# Side-chain replacements in a nanobody against a DUF493 protein

The target was a DUF493 domain-containing protein from Flavobacteriia.

Target sequence: MSEENKNQEQKTEEFYIKLKEELNKVEEFPKDFTYKFILPTDNQKIAELKKVFDGARAQFQNRESKNGKYTSITAVIYALDADQVIHYYKKAGEIEGIIML

Starting nanobody, numbered sequentially along its chain: ELQLVESGGGLVQAGGSLTVSCAASGFTISTSAVGWSRQAPGKERELVAYIAIYGMTGYEDTVKGRFTISRDNAKNTLYLQMNSLKPEDTAMYYCARITDELFDDGYWGQGTQVTVSG

The predicted pose of the binder on its target:
């Protein structure tokens, strides 16, 4: 494994460690947690994102931008803790072109 | 009233570094999704970097590893540190509060010009 790949994996894990700290500072779990995502408007990618949440009984709302190039997706789950929230961020983050707000 | 004031732009040589700043008033940066976009002559505006509400950051592919977005919540100020600048980074840089309507309803300042020569 190249040095660049090891450094990238370490930076990704450090990001999620920091995200967990921030979530625990501002949220009190368990609670309804709201994700906001933006994707290029692509039915296949939107379906892929929704499939990430199959195990969470998520409620979804979608809205297209005025020009139709992007779709914002709001997903609400009942989250037990920050680790569960991060699990879905990690899975959603694998989708090419996704913006996670 | 909501205001965004960008500053710190200028002329810099290729390979150089520059930090642009955005002072926000009328809303709180620490509880908002905020970011930087840029527009080069003859091109569409593109999102360069953002900080989400919970502190997640994201970057456009061509600036990853070279640009770093940050904020100072006490000063209500957003920053973009730009390193290893290339002529293709030449553009007007705008900060924005980003909503789930993305670029359609974002609030933008007047911008600050970054010109990379060389």
């Amino acid at each position: 494994m190249s040095e660049e790949n090891k450094n990238q994996e370490q930076k990704t894990e450090e990001f999620y460690i920091k995200l967990k700290e921030e979530l625990n500072k501002v949220e009190e779990f368990p609670k309804d947690f709201t994700y906001k995502f933006i994707l290029p408007t692509d039915n296949q990618k939107i379906a892929e994102l929704k499939k990430v949440f199959d195990g969470a009984r998520a409620q979804f709302q979608n809205r297209e931008s005025k020009n139709g190039k992007y779709t914002s997706i709001t997903a609400v789950i009942y989250a037990l803790d920050a680790d569960q929230v991060i699990h879905y961020y990690k899975k959603a983050g694998e989708i090419e072109g996704i913006i996670m707000l | 009233e909501l205001q965004l004031v960008e500053s710190g732009g200028g002329l810099v040589q290729a390979g150089g570094s520059l930090t642009v700043s955005c002072a926000a008033s009328g809303f709180t940066i620490s509880t908002s999704a905020v970011g930087w976009s840029r527009q080069a002559p003859g091109k569409e505006r593109e999102l360069v970097a953002y900080i989400a509400i919970y502190g997640m950051t994201g970057y456009e592919d061509t600036v990853k590893g070279r640009f770093t977005i940050s904020r100072d919540n006490a000063k209500n100020t957003l920053y973009l540190q730009m390193n290893s600048l290339k002529p293709e980074d030449t553009a007007m840089y705008y900060c924005a509060r980003i909503t789930d309507e993305l670029f359609d309803d974002g609030y933008w300042g007047q911008g600050t010009q970054v010109t990379v020569s060389g």

All structures and binding outcomes described here were computed, and none was measured in an assay.

## A52→S, I53→L, M56→L and F103→Y

In the binder's CDR2 loop, A52 and I53 grazed target M100 and L101, respectively, while M56 rested on target F15. In CDR3, F103 lay against target Y70. The mutant was predicted to bind more tightly and became the working design.

L56 nestled among target F15, L19, Y89 and M100, and S52 met target L101. Y103 kept the aromatic contact, while L53 had no steady partner. Branched leucine may have fitted the hydrophobic patch better, although no replacement was tested alone.

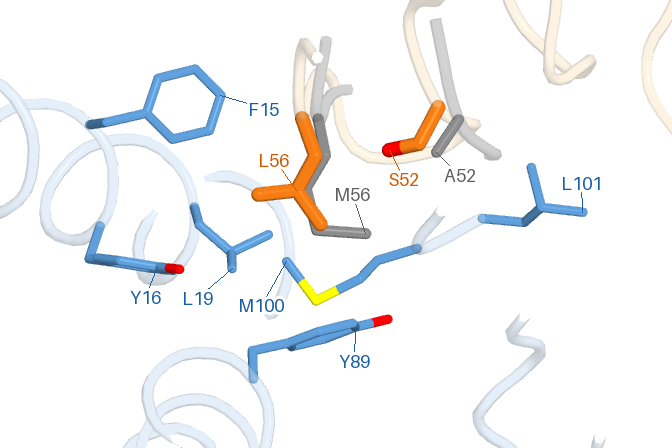
M56→L and A52→S, with old side chains gray, new ones orange and target residues, including F15, Y89 and L101, blue. Only one of the repeated predictions is pictured each time, with dashes for its possible hydrogen bonds; a bond that most other predictions lack is treated as absent in the text.

## Y54→F, T57→V, T99→M and D105→W

Binder Y54 touched target L19, L23, V26 and F33 and hydrogen-bonded to target E27. T57 met target F15, while T99 and D105 in CDR3 made only glancing contacts. The predicted effect was strongly negative.

The mutant could not be placed reliably. Phenylalanine lacks tyrosine's hydrogen-bonding hydroxyl, one possible cost among these replacements.

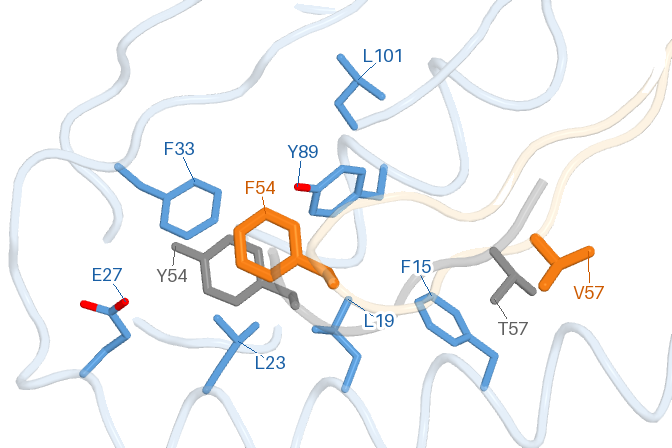
Y54→F and T57→V with target F15, L23, E27 and F33.

## Y54→A, T57→I, E101→D and L102→I

Besides Y54 and T57, this mutant altered binder E101, salt-bridged to target R63, and L102, which had no steady partner. Predicted binding was about the same, so the working design stayed.

The binder shifted, bringing A54 against target F15 and Y16, while D101 scarcely reached target R63. New hydrogen bonds from Y50 and S52 to the target backbone may have offset the lost contacts.

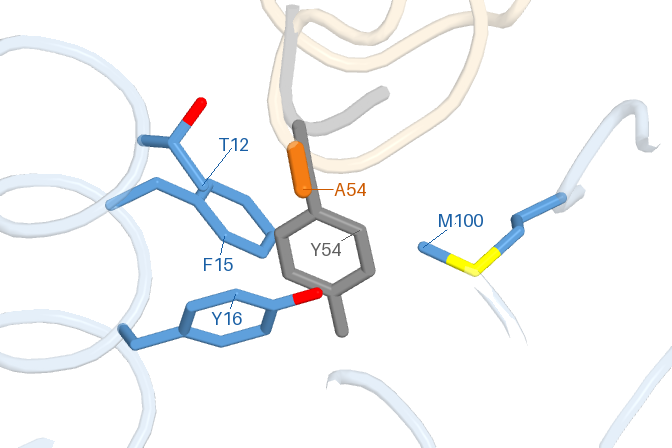
Y54→A near target F15 and Y16, with the old binder overlaid on the new pose.

## Y50→H, Y54→R and T99→V

Binder Y50, in CDR2, lay on target I99 and hydrogen-bonded to the backbone of target M100. Y54 occupied its hydrophobic patch, and T99 skimmed target I38 and L101. This mutant was a poorer predicted binder than the working design.

H50 kept the packing without the hydrogen bond, R54 retained only target F33, and V99 had no steady contact. Thinner CDR2 contacts probably contributed.

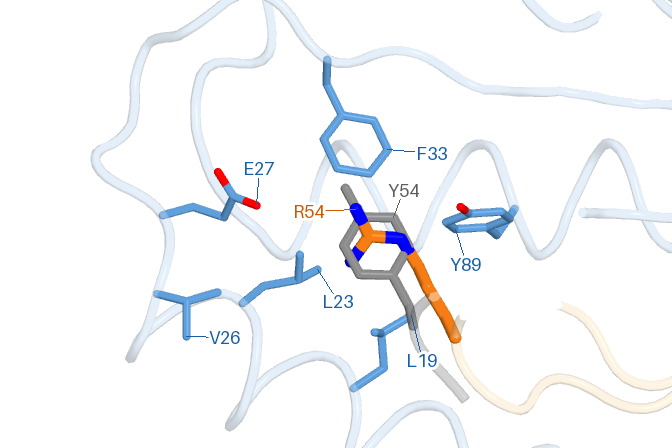
Y54→R with target L19, L23, E27 and F33.

## I98→Y, D100→V and E101→D

In CDR3, binder I98 touched target L101, while D100 and E101 formed salt bridges with target K36 and R63, respectively. The mutant was predicted to bind far more weakly.

No dependable arrangement emerged. Valine cannot pair with lysine's charge, so losing that bridge was a plausible cause.

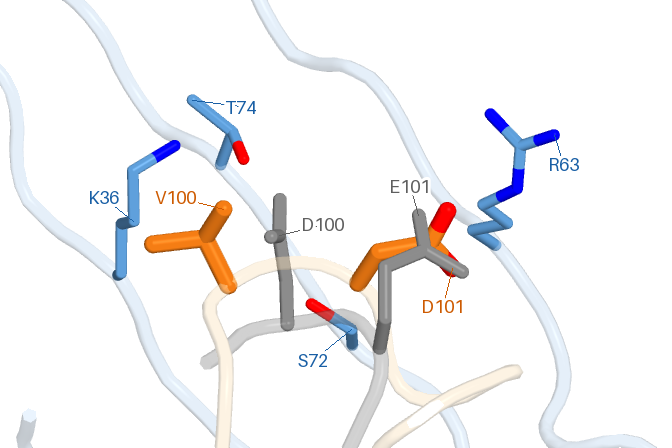
D100→V and E101→D with target K36 and R63.

## L56→Y, D100→G, E101→Y and Y103→F

Binder L56 sat in the patch around target F15, D100 and E101 supplied salt bridges, and Y103 met target Y70. The predicted effect was negative.

The new contacts were uncertain. Removing both acids facing a basic surface may have hurt, as may the extra bulk at position 56.

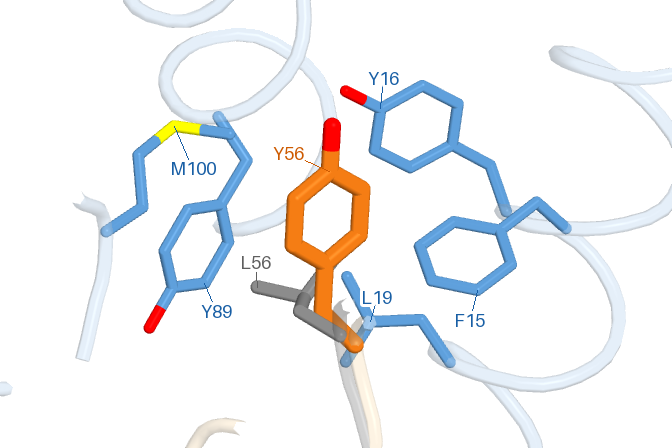
L56→Y near target F15, Y89 and M100, with the mutant overlaid on the earlier pose.

## Y50→W, Y54→W, D100→R and Y103→R

The binder's tyrosines touched target I99, the L23 patch and Y70, respectively, and D100 paired with target K36. The result was a much poorer predicted binder.

Its placement was unresolved. R100 might have repelled target K36, and the tryptophans might have crowded CDR2.

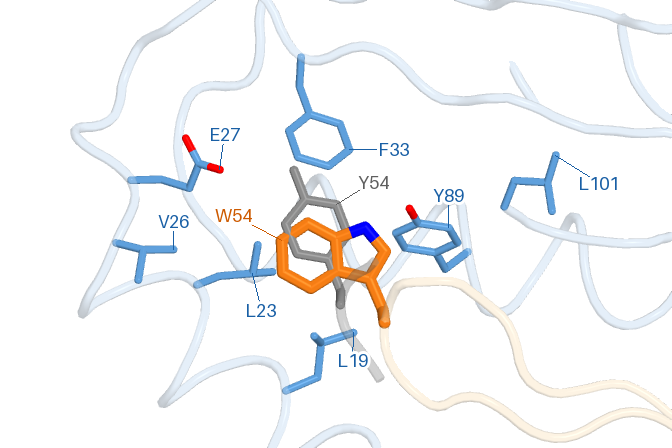
Y54→W with target L19, L23, V26 and F33.

## S52→K, Y54→K and G55→E

Binder S52 contacted target L101, Y54 covered the patch around target L23, and G55 brushed target F15. Predicted binding was far weaker.

No trustworthy model of the complex resulted. Charged side chains are costly to strip of water and probably suited this largely nonpolar surface poorly.

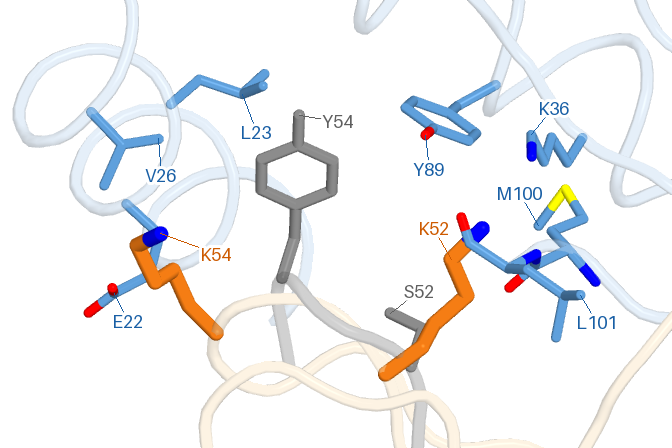
Y54→K and S52→K near target L23, V26 and L101, with the mutant overlaid on the earlier pose.

## G55→N, D100→E and D105→P

Binder G55 and D105 lightly touched target F15 and K66, respectively, and D100 bridged to target K36. The predicted effect was roughly neutral, and the replacements were not kept.

N55 hydrogen-bonded to target E22, the longer E100 reached both target K36 and R63, and P105 had no steady partner. The added contacts did not explain the unchanged outcome.

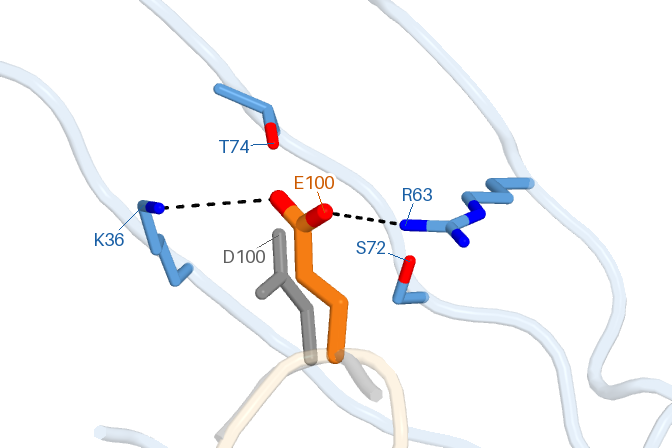
D100→E with target K36, R63 and S72.

## Y50→W, I98→M, D100→Y and E101→D

Binder Y50 engaged target I99 and M100, binder I98 met target L101, and the acids paired with target K36 and R63. This mutant was predicted to bind more weakly.

W50 and M98 preserved the packing, but the backbone hydrogen bond vanished. Y100 merely leaned on target K36, and D101 hardly reached target R63. Packing apparently could not make up for the lost polar interactions.

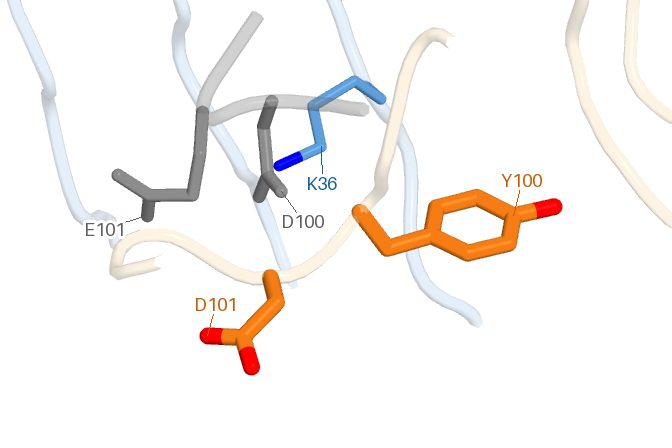
D100→Y and E101→D with target K36, the old binder overlaid on the new pose.

## Y50→W, L56→K, T57→Y and E101→V

Binder Y50 bonded to the target backbone, L56 and T57 shared target F15, and E101 paired with target R63. The predicted effect was negative.

In a shifted pose, K56 met target G93 and M100, and S52 and L53 gained backbone hydrogen bonds. However, V101 lost its partner, and framework E44 lost a salt bridge to target K69. Such losses presumably outweighed the gains.

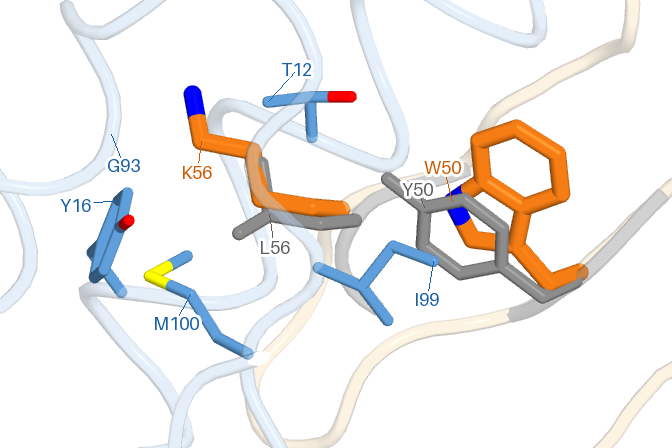
L56→K and Y50→W near target G93, I99 and M100, with the old binder overlaid on the new pose.

## Y54→A, L56→D, Y103→N and D104→S

Binder Y54 and L56 covered hydrophobic patches, Y103 touched target Y70, and D104 hydrogen-bonded to the backbone of target K66. Predicted binding was essentially unchanged, and the working design stayed.

The binder moved, placing A54 on target F15 and N103 on target K66, while D56 hydrogen-bonded to target T12. L53 gained target F15 and a backbone bond with target M100, perhaps compensating for lost packing.

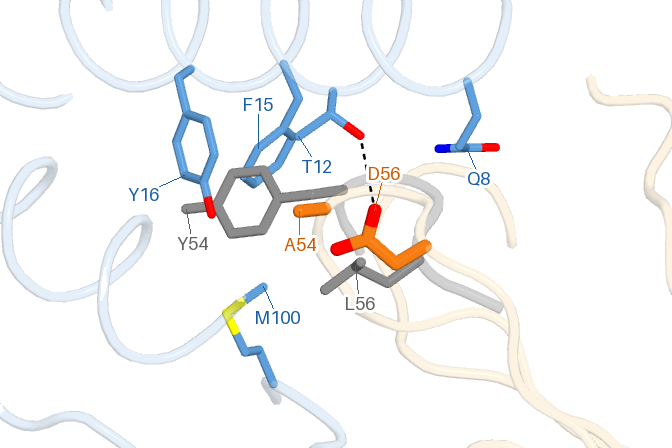
Y54→A and L56→D near target T12 and F15, with the old binder overlaid on the new pose.

## Y54→A, G55→N, T57→I and D100→E

Binder Y54 held the patch around target L23, G55 and T57 lay by target F15, and D100 paired with target K36. The mutant was a better predicted binder and became the working design.

The pose shifted. Along a target helix, A54 met F15 and Y16 and bonded through its backbone to T12, N55 bonded to the backbone of K11, and I57 touched Q8. E100 kept the salt bridge, and Y50 now bonded to the backbone of target I98.

Small alanine probably permitted this fit, since every A54 mutant shifted. Yet each of these replacements had already appeared in a neutral mutant, suggesting that the combination mattered.

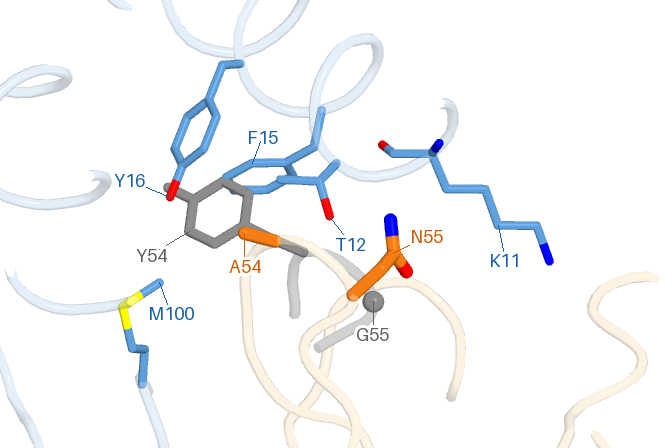
Y54→A and G55→N near target K11, T12, F15 and Y16, with the old binder overlaid on the new pose.

## L53→Y, L56→E, T99→E and L102→Y

Binder L53 now sat among target F15, Y89, M100 and L101, and L56 touched target G93 and M100. T99 grazed the target, while L102 contacted target I38 and Y70. Against the new working design, the predicted effect was strongly negative.

Y53 kept leucine's contacts, but E56 lost target M100, Y102 only skimmed target I38, and S52 lost a backbone hydrogen bond. Placing acids beside nonpolar residues may have added to these modest losses.

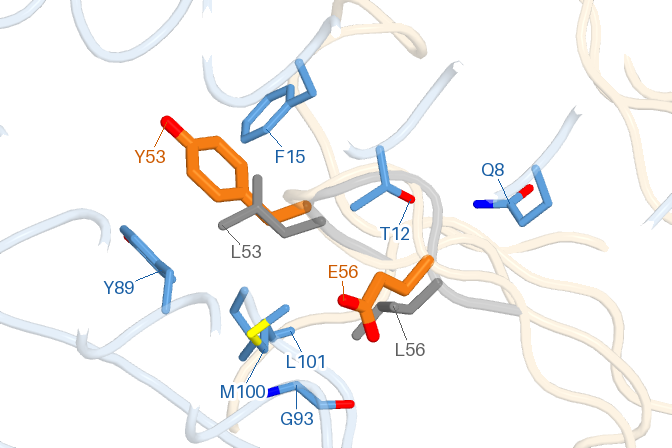
L53→Y and L56→E with target F15, Y89, G93 and M100.

## E101→D, L102→I and G106→R

Binder E101 bridged to target R63, L102 lay against target I38 and Y70, and G106 had no steady contact. This CDR3 mutant was predicted to bind more tightly and became the working design.

D101 lost the bridge, I102 kept only target Y70, and R106 found no partner. Their own contacts did not explain the gain, but Y103 newly touched target S65 and hydrogen-bonded to target N67, suggesting a better-seated loop.

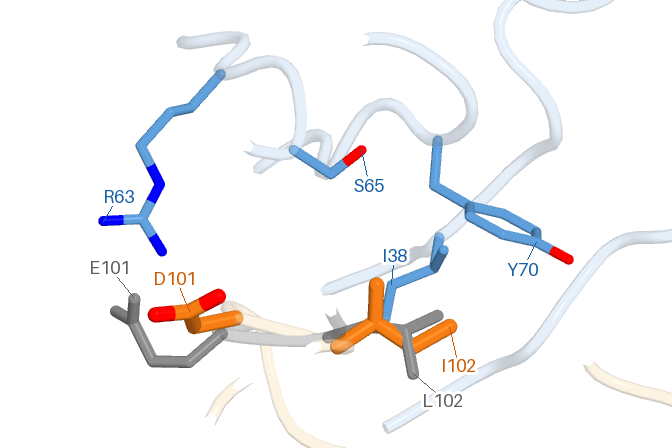
L102→I and E101→D with target I38, R63, S65 and Y70.

## Y50→R, N55→S, I102→T and Y103→F

Binder Y50 bonded to the backbone of target G97 and I98, and N55 to that of target K11. I102 and Y103 shared target Y70, with Y103 also lining the target's S65–N67 loop. The mutant was a poorer predicted binder.

R50 kept the backbone bonds and S55 bonded to target Q8, but T102 disengaged and F103 left the loop for target I38 and Y70. Losing the tyrosine hydroxyl and isoleucine packing may have outweighed contacts regained by binder D101 and D104.

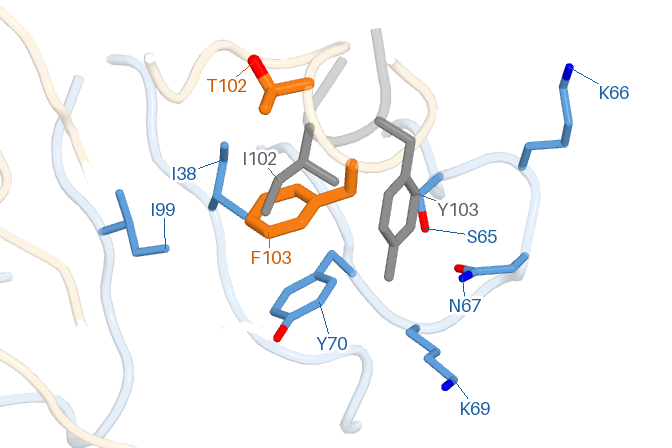
Y103→F and I102→T with target I38, N67 and Y70.

## Y50→R, L53→I, L56→S and I98→L

Binder Y50 lay along target G97 to I99, L53 and L56 shared target M100, and binder I98 touched target I99. Predicted binding was weaker.

I53 and L98 preserved their contacts, but R50 lost target I98, S56 only brushed the surface, and I57 left target Q8. Looser packing around positions 50 and 56 was a plausible cause.

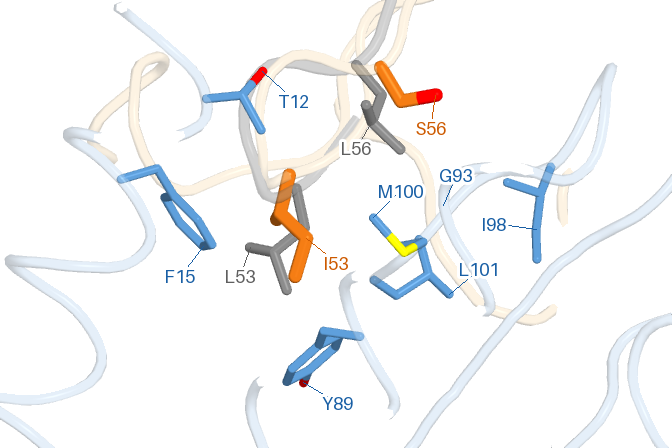
L53→I and L56→S with target F15, Y89, G93 and M100.

## What the predictions favored

The best design carried A52→S, I53→L, Y54→A, G55→N, M56→L, T57→I, D100→E, E101→D, L102→I, F103→Y and G106→R. It was predicted to bind far more tightly than the starting nanobody, with moderate confidence in the modelled interface.

Final sequence: ELQLVESGGGLVQAGGSLTVSCAASGFTISTSAVGWSRQAPGKERELVAYISLANLIGYEDTVKGRFTISRDNAKNTLYLQMNSLKPEDTAMYYCARITEDIYDDRYWGQGTQVTVSG

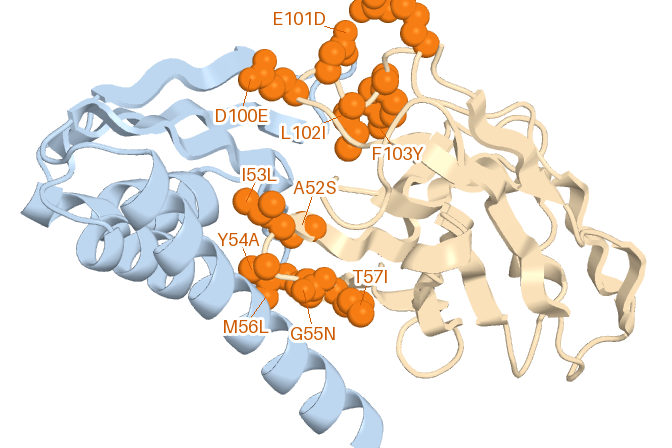
The final complex, with the target pale blue, the binder pale orange and side chains that differ from the start as orange spheres.

In CDR2, the predictions favored Y50 and S52 for hydrogen bonds to the target backbone from G97 to M100, and leucines at 53 and 56 for the hydrophobic surface around target M100. Small A54, polar N55 and nonpolar I57 together fitted the target helix. In CDR3, they favored an acid at 100 facing target K36, an aliphatic residue at 102 against target Y70, and tyrosine at 103 reaching target N67. The salt bridge from binder position 101 appeared dispensable.

Every mutant that replaced binder Y50, removed the acid at 100, or put a basic or different aromatic residue at 54 was a poorer predicted binder. Because replacements always came in groups, these were patterns to avoid rather than isolated effects.